The target is a response regulator transcription factor from Actinomycetes; the sequence shown may be only one domain of it.

Target sequence: MINSALAGHDDVSQWKKRLVNVSLLSSREREVFLLLGNGSANREIAKRLSLSERTVKAHLTRIMIKLEVESRLQAGLVSCVYQLDARSSIPG

Starting antibody Fv, VH then VL, each chain numbered sequentially from its first residue: VH: EVKLEESGGGLVQPGRSMKLSCVASGFTTGPILANWVRQSPEKGLEWIAQILYLNGETETYYSDSVKGRFTISRDDSKSSVYLQMKNLRSEDMGIYYCTWLNDGVENWGQGTSVTVSS VL: DVVMTQTPLSLPVSLGDQASISCRSSQSLLDKYANPALHWYLQKPGQSPKLLIHRVSNRASGVPDRFSGSGSGTDFTLKISRVEAEDLGVYFCSQSEIDPPTFGGGTKLELK

Structure prediction before any mutation:
């Protein structure tokens, strides 16, 4: 489980903040963000969303800034955790 | 205390140039997501430009109304973002605000006034 | 660009009144995953706009619960249940769902 792979208290607190910050993403940014969790490359994302690669790059940069992550890999990991957490966190 | 301060506005003749500054204090260092937004009586609030900075790379985006005439830029050593405005027109008149994302919060300065008059 | 139309342009009230401000977009603002990126700002005289509500109905930090937002598609509403003096000013809606982000023309909330 990705949750069990997270280190220490400080690391867990940062991951919670990143997950909360998903609410800052626009609809298009969230679409890009979710596809990052699937390991999709910028060209594939562009094709799927009918966007230019330049536009996808802009969304990726905004995602990383908003989520306070340093890399595409970290953004993808947040996306993966977000999607797994959404399945585990059944409303109610 | 987090604060944004714009400066550089004033009176300018059509066709001339002006450079606006936005200085951030109390912000965390590193990534930048900042915008210029202008407010005029005719058009209200209007997004003008955005600058993104992450991992040594800068990206800039412009509204169609200013593309080719305005340049957004940054200087990390001064915690500043700039708007270089060239070939100013009467429709560029207004109050210019900078916005800057910090710790998940959208911050706005107090604005700097640009008057374009012959 | 998406045109955001606010009504009324001016809304005279007495303190304690309920106020309702409408915002309509020229294109449907639909988001598959959440409320659309439709936001509300208050600008008091001599100040910059300040965020009140983001994504239709989520109050920004420190915004009192007498402010509420609702709507979908092209029609959105901001309500103030009991107007207080600090609520006076100009309210703007904005959208960041469809590039470029655009703003409404404003609604001035003022005393009768």
């Amino acid at each position: 489980m990705i949750n069990s792979a997270l280190a220490g208290h400080d690391d867990v607190s940062q991951w919670k903040k990143r997950l909360v910050n998903v609410s800052l993403l626009s609809s298009r940014e969230r679409e890009v963000f979710l596809l990052l969790g699937n390991g999709s490359a910028n060209r594939e994302i562009a094709k799927r969303l009918s966007l230019s690669e330049r536009t996808v790059k802009a969304h990726l940069t905004r995602i990383m800034i908003k989520l306070e992550v340093e890399s595409r890999l970290q953004a993808g990991l947040v996306s993966c955790v977000y999607q797994l957490d959404a399945r585990s966190s059944i409303p109610g | 205390e987090v604060k944004l301060e714009e400066s550089g506005g004033g009176l300018v003749q059509p066709g001339r140039s002006m450079k606006l500054s936005c200085v951030a204090s109390g912000f965390t260092t590193g990534p930048i997501l900042a915008n210029w937004v202008r407010q005029s009586p005719e058009k209200g609030l209007e997004w003008i430009a955005q600058i993104l900075y992450l991992n040594g790379e800068t990206e800039t985006y412009y509204s169609d109304s200013v593309k080719g005439r305005f340049t957004i830029s940054r200087d990390d050593s001064k915690s500043s973002v700039y708007l270089q405005m060239k070939n100013l027109r009467s429709e560029d008149m207004g109050i210019y605000y900078c916005t800057w994302l910090n710790d998940g919060v959208e911050n706005w300065g107090q604005g700097t006034s640009v008057t374009v008059s012959s | 660009d998406v045109v955001m139309t606010q009504t009324p342009l001016s809304l005279p009230v007495s303190l304690g009144d309920q106020a309702s401000i409408s915002c309509r977009s020229s294109q449907s603002l639909l988001d598959k995953y959440a409320n659309p990126a439709l936001h509300w700002y208050l600008q008091k005289p001599g100040q910059s706009p300040k965020l009140l509500i983001h994504r239709v109905s989520n109050r920004a930090s420190g915004v009192p619960d007498r402010f509420s937002g609702s709507g979908s598609g092209t029609d959105f509403t901001l309500k103030i249940s009991r107007v207080e003096a600090e609520d006076l000013g100009v309210y703007f809606c904005s959208q960041s769902e469809i590039d470029p982000p655009t703003f409404g023309g404003g609604t001035k909330l003022e005393l009768k």

Every verdict on binding below is a prediction that rests on a modeled interface, and the structures are computed too; nothing here has been measured.

The first mutant carries Pro31 to Arg in CDR-H1 of VH. This substitution is computed to be favorable, so Arg31 is carried forward. In the starting design, Pro31 rests against target Ile65 and does little else. Arg31 keeps that contact, adds packing against target Glu68 and forms a salt bridge with target Glu70. A small cost appears nearby, where VH Leu54 no longer packs on target Thr61. The likely reason for the gain is charge: a positive side chain now sits beside two acidic target residues.

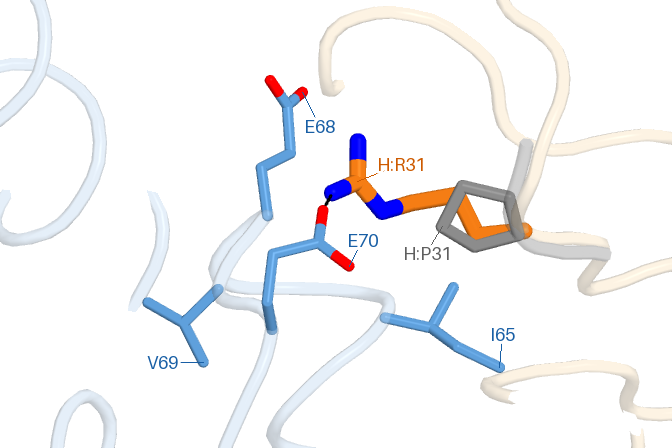
VH Pro31 to Arg, with the old side chain in gray, the new one in orange and target residues Ile65, Glu68, Val69 and Glu70 in blue. These views use one predicted model apiece and draw its polar contacts as dashes; the discussion ignores those that don't recur across predictions.

The second mutant stays at the same position, with VH Arg31 to Lys. Against the best design so far, the substitution is computed to be unfavorable, and Arg31 stays. Lysine is also positively charged, yet in the model it only grazes target Ile65 and Glu68, and the salt bridge with target Glu70 is gone. VH Leu54 regains its packing on target Thr61, which does not make up the difference. Positive charge alone therefore seems insufficient here; the larger arginine probably does better because it keeps both the packing and the ion pair.

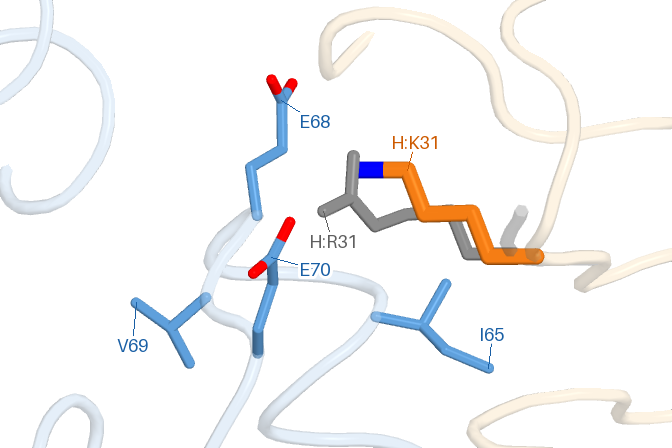
VH Arg31 to Lys, shown with target residues Ile65, Glu68, Val69 and Glu70.

Still in CDR-H1, the third mutant has VH Leu33 to Tyr. This substitution is computed to be neutral, about level with the best design so far, and Leu33 is kept. Leucine packs on target Ile65 and on target Lys66. Tyrosine holds both contacts and adds one with target Arg62. The extra contact brings no predicted gain, but the result is still informative: this position appears to accept a larger, aromatic side chain that can still pack against Ile65.

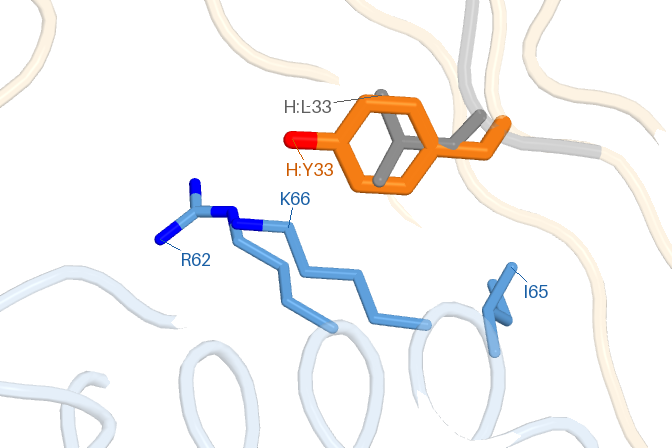
VH Leu33 to Tyr, shown with target residues Arg62, Ile65 and Lys66.

The fourth mutant moves to the light chain, with VL Tyr33 to His in CDR-L1. The outcome is computed to be neutral again, and Tyr33 remains in the best design so far. Tyr33 packs on target Arg30 and Leu34, whereas His33 makes no lasting contact with the target. Losing those contacts without a predicted penalty suggests that the tyrosine contributes little to the computed binding.

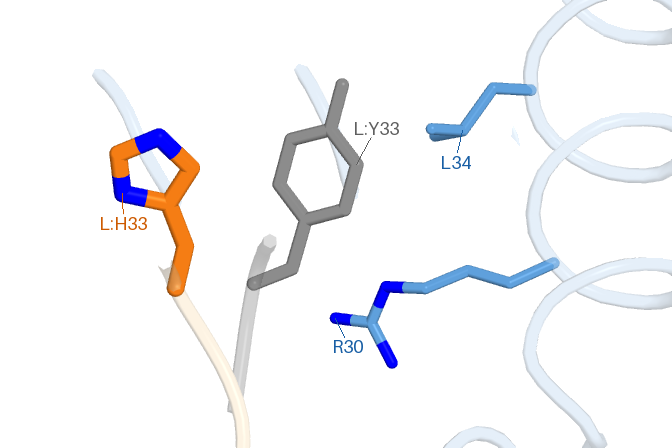
VL Tyr33 to His, shown with target residues Arg30 and Leu34.

Back in CDR-H1, the fifth mutant has VH Leu33 to Arg. Here the substitution is computed to be strongly unfavorable, and Leu33 stays. The leucine's packing on target Ile65 and Lys66 cannot be compared with anything new, because the model does not place the mutant reliably enough for its contacts to be read. A reasonable inference is that a charged side chain suits this spot badly, since it would replace a greasy contact with Ile65 and bring a positive charge toward the positive Lys66. Tyrosine, which is uncharged, does not raise that problem.

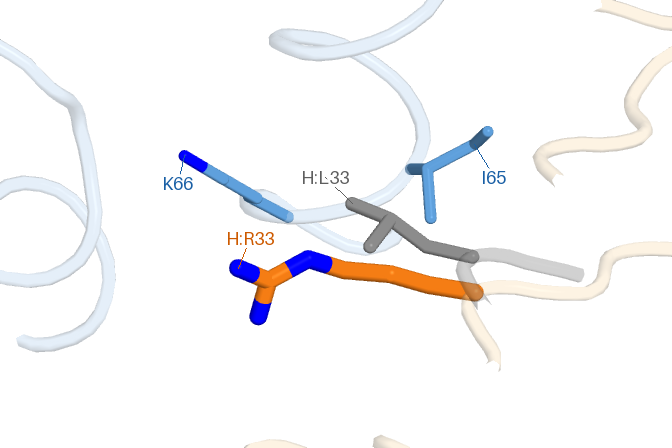
VH Leu33 to Arg, shown with target residues Ile65 and Lys66.

The sixth mutant changes CDR-H2, with VH Leu52 to His. It too is computed to be strongly unfavorable, so the leucine is retained. Leu52 packs on target Thr61, Arg62 and Ile65, a patch that runs along one stretch of the target. With histidine in its place, the modeled complex is again too uncertain to give trustworthy contacts. The probable cause is polarity: histidine is a poorer partner than leucine for a greasy neighbor such as Ile65.

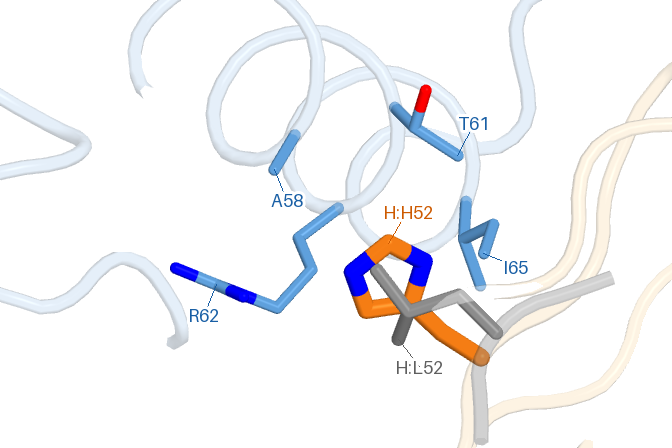
VH Leu52 to His, shown with target residues Ala58, Thr61, Arg62 and Ile65.

The seventh mutant tests the same position with a large aromatic residue, VH Leu52 to Trp. This substitution is computed to be unfavorable, and Leu52 stays once more. Trp52 does pack, on target Arg62, Ile65 and Lys66, but it gives up Thr61 and the whole binder shifts on the target. VH Gln50 loses its hydrogen bond to target Arg62, VH Asn55 loses its hydrogen bond to the backbone of target Glu70, and VH Glu59 trades its salt bridge with target Lys57 for one with Arg62. There are gains as well: VH Leu54 packs on Thr61, and VH Tyr61 hydrogen-bonds to Arg62. The tryptophan is probably too big for the space that leucine fills, so its own contacts come at the expense of its neighbors'.

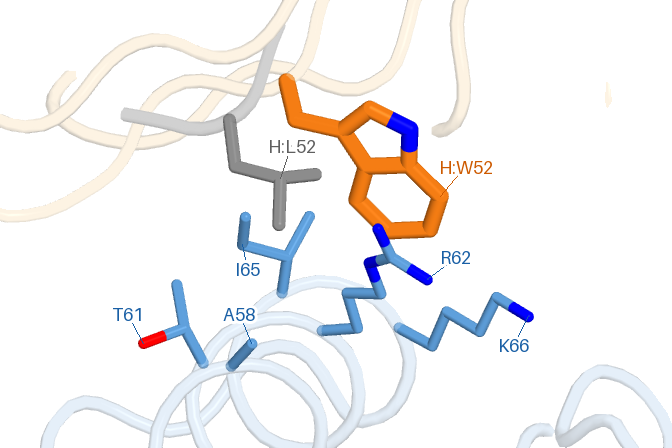
VH Leu52 to Trp, shown with target residues Ala58, Thr61, Arg62, Ile65 and Lys66.

The eighth mutant returns to CDR-L1, with VL Tyr33 to Arg. The substitution is computed to be neutral, and Tyr33 is kept. Like histidine, arginine makes no steady contact with the target here, which is unsurprising for a positive side chain near the positive target Arg30. Other VL residues pick up contacts: Arg55 packs on target Ser23, Glu97 hydrogen-bonds to the backbone of target Ser27, and Asp99 forms a salt bridge with target Arg62. These may offset the lost packing, though the model cannot prove it.

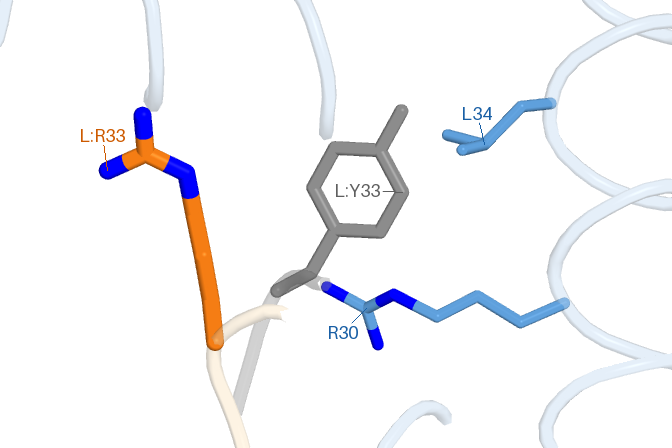
VL Tyr33 to Arg, shown with target residues Arg30 and Leu34.

The ninth mutant has VL Ser96 to Asn, in CDR-L3. This substitution is computed to be favorable, and Asn96 joins Arg31 in the best design so far. The contacts do not explain why. Ser96 makes only a marginal contact with target Ser26, and Asn96 does the same, with no notable change elsewhere. The prediction is worth keeping, but it teaches no clear chemical rule.

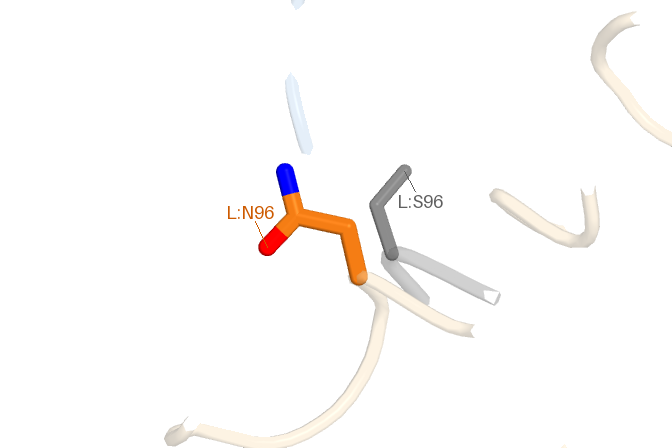
VL Ser96 to Asn, where no target residue lies close enough to be drawn.

Next door in CDR-L3, the tenth mutant carries VL Glu97 to Gln. The change is computed to be unfavorable, and Glu97 stays. Glu97 both packs on and hydrogen-bonds to target Ser27; Gln97 keeps the hydrogen bond but loses the packing. On the heavy chain, VH Tyr61 moves its packing from target Ala58 to target Arg62, and the backbone of VH Gly104 gains a hydrogen bond to target Glu68. The two side chains are close in size, so the lost negative charge may be what matters, but no salt bridge is seen at this residue and the explanation stays tentative.

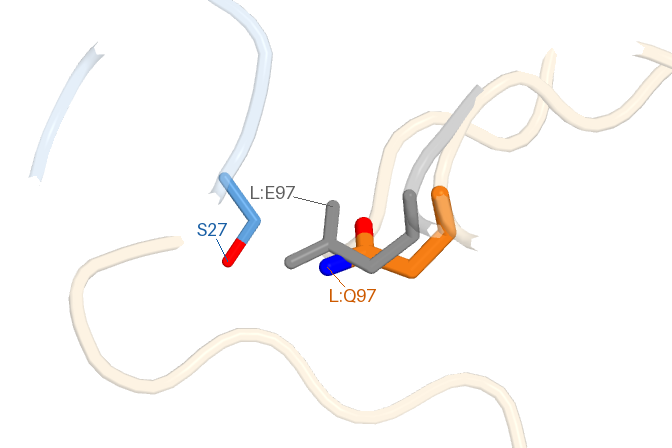
VL Glu97 to Gln, shown with target residue Ser27.

The eleventh mutant removes another negative charge, with VL Asp31 to Asn in CDR-L1. This time the result is computed to be neutral, and Asp31 remains. The aspartate packs on target Ser27 and forms a salt bridge with target Arg30. Asparagine cannot form that ion pair, but it still packs on Ser27 and adds a hydrogen bond to it. The new polar contact plausibly compensates for the lost charge pairing.

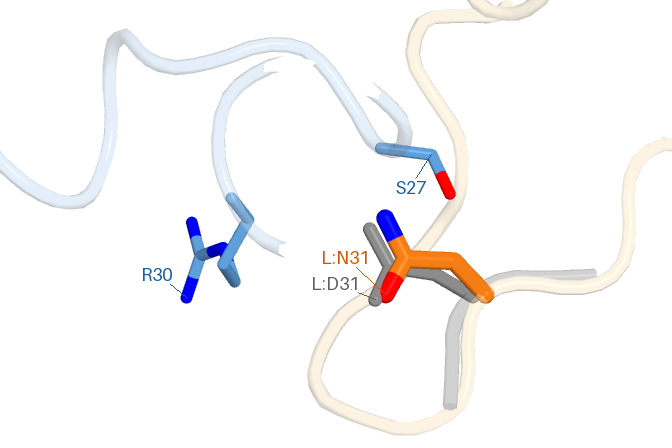
VL Asp31 to Asn, shown with target residues Ser27 and Arg30.

The twelfth mutant has VL Ala37 to Leu, also in CDR-L1. The substitution is computed to be favorable, and Leu37 is carried forward with Arg31 and Asn96. Ala37 has no steady contact with the target, while Leu37 packs on target Leu24, Leu25 and Ser26. VL Glu97 loses its hydrogen bond to target Ser27 in the process. The gain probably comes from size and greasiness, since leucine can cover a loop that itself displays two leucines.

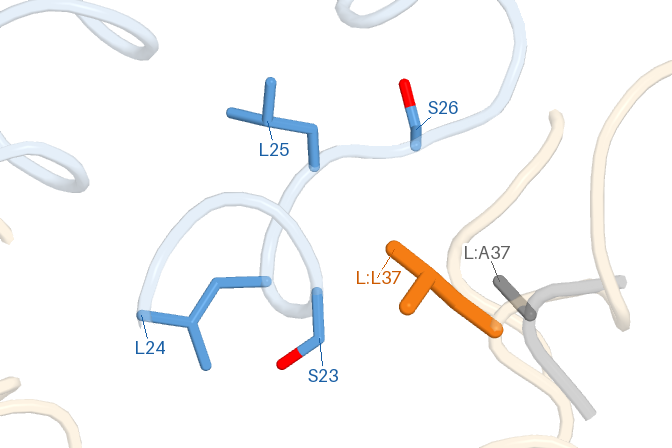
VL Ala37 to Leu, shown with target residues Ser23, Leu24, Leu25 and Ser26.

The thirteenth mutant probes that position with a charge, VL Leu37 to Lys. Against the best design so far it is computed to be unfavorable, so Leu37 stays. On contacts alone the lysine looks good: it packs on the same three target residues and hydrogen-bonds to the backbone of target Ser23 and Leu24. VL Arg55 and VL Glu97 also gain hydrogen bonds, to target Ser23 and Ser27. The result is a reminder that counting contacts is not enough. A likely reason is that placing a charged group against greasy leucines carries a cost that the added hydrogen bonds do not repay.

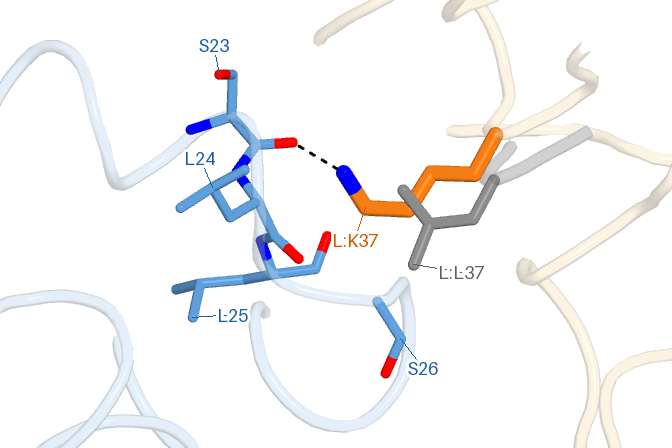
VL Leu37 to Lys, shown with target residues Ser23, Leu24, Leu25 and Ser26.

The fourteenth mutant turns to CDR-H3, with VH Asp103 to His. It is computed to be neutral, and Asp103 is kept. Asp103 has a mixed role, forming a salt bridge with target Lys17 while sitting near the like-charged target Glu68. His103 gives up the salt bridge and hydrogen-bonds to Glu68 instead, and VL Glu97 regains a hydrogen bond to target Ser27. Losing a favorable charge pair and an unfavorable one together may be why the prediction hardly moves.

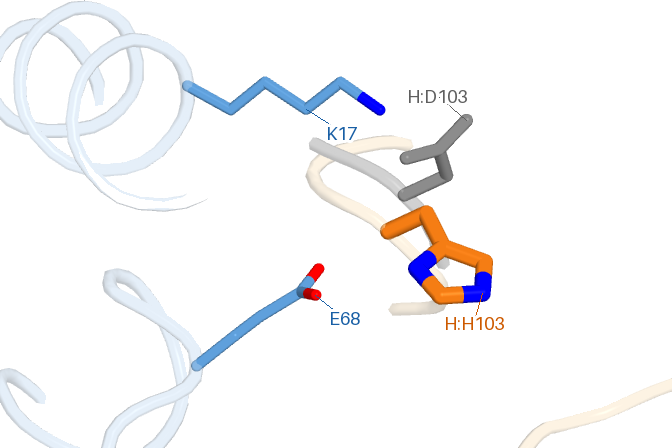
VH Asp103 to His, shown with target residues Lys17 and Glu68.

The fifteenth mutant has VH Gly104 to Leu, beside it in CDR-H3. This substitution is computed to be unfavorable, and Gly104 stays. The glycine only skims target Asn21, Leu24 and Glu68, while Leu104 packs firmly on Asn21 and Leu24, and VL Arg55 also comes to pack on Leu24. Yet VH Leu33 and VH Leu101 both lose their packing on target Lys66, and VL Leu37 loses target Leu25. The added bulk probably crowds the center of the interface, costing more than it brings.

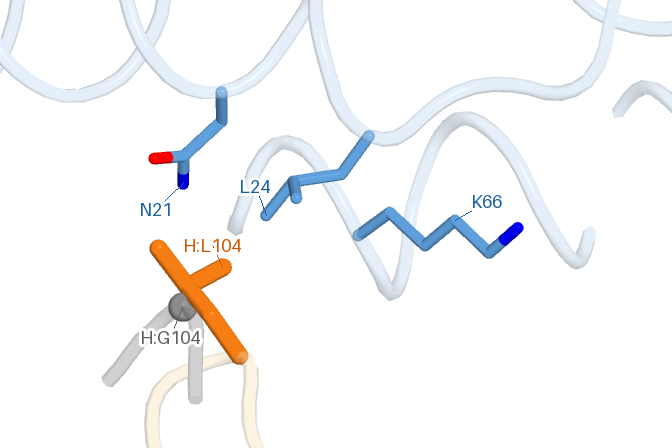
VH Gly104 to Leu, shown with target residues Asn21, Leu24 and Lys66.

The overall best design is therefore the starting Fv with three substitutions, VH Pro31 to Arg, VL Ser96 to Asn and VL Ala37 to Leu. Together they are computed to be strongly favorable relative to the start.

Best design, VH then VL: VH: EVKLEESGGGLVQPGRSMKLSCVASGFTTGRILANWVRQSPEKGLEWIAQILYLNGETETYYSDSVKGRFTISRDDSKSSVYLQMKNLRSEDMGIYYCTWLNDGVENWGQGTSVTVSS VL: DVVMTQTPLSLPVSLGDQASISCRSSQSLLDKYANPLLHWYLQKPGQSPKLLIHRVSNRASGVPDRFSGSGSGTDFTLKISRVEAEDLGVYFCSQNEIDPPTFGGGTKLELK

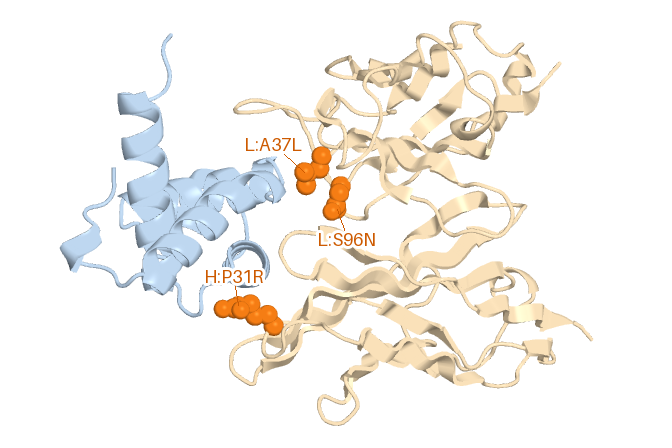
The whole complex of the best design, with the target in pale blue, the binder in pale orange and the side chains that differ from the start as orange spheres.

Taken together, the predictions favor a binder that matches greasy surface with greasy side chains and saves charge for places where the target offers the opposite one. Around target Thr61, Arg62 and Ile65, VH position 52 calls for leucine; polar histidine and bulky tryptophan both fare worse. VH position 33, against Ile65 and Lys66, accepts leucine or tyrosine but not arginine. At VH position 31, near Glu68 and Glu70, arginine is favored over both proline and lysine. On the light chain, position 37 wants leucine against the loop at Leu24 to Ser26, rather than small alanine or charged lysine.

Position 97 of VL favors glutamate over glutamine, for reasons that remain uncertain, and the benefit of asparagine at VL position 96 is unexplained. VL positions 31 and 33 and VH position 103 tolerate the changes tried, so they look like freer places to vary. VH position 104 is better left as glycine than filled with leucine. VH Gln50, Asn55, Glu57 and Glu59 make polar contacts with the target in the best design, but no substitution tests them directly, so their importance is still an open question. The main things to avoid are charge set against greasy surface and bulk that pushes neighboring side chains off their contacts.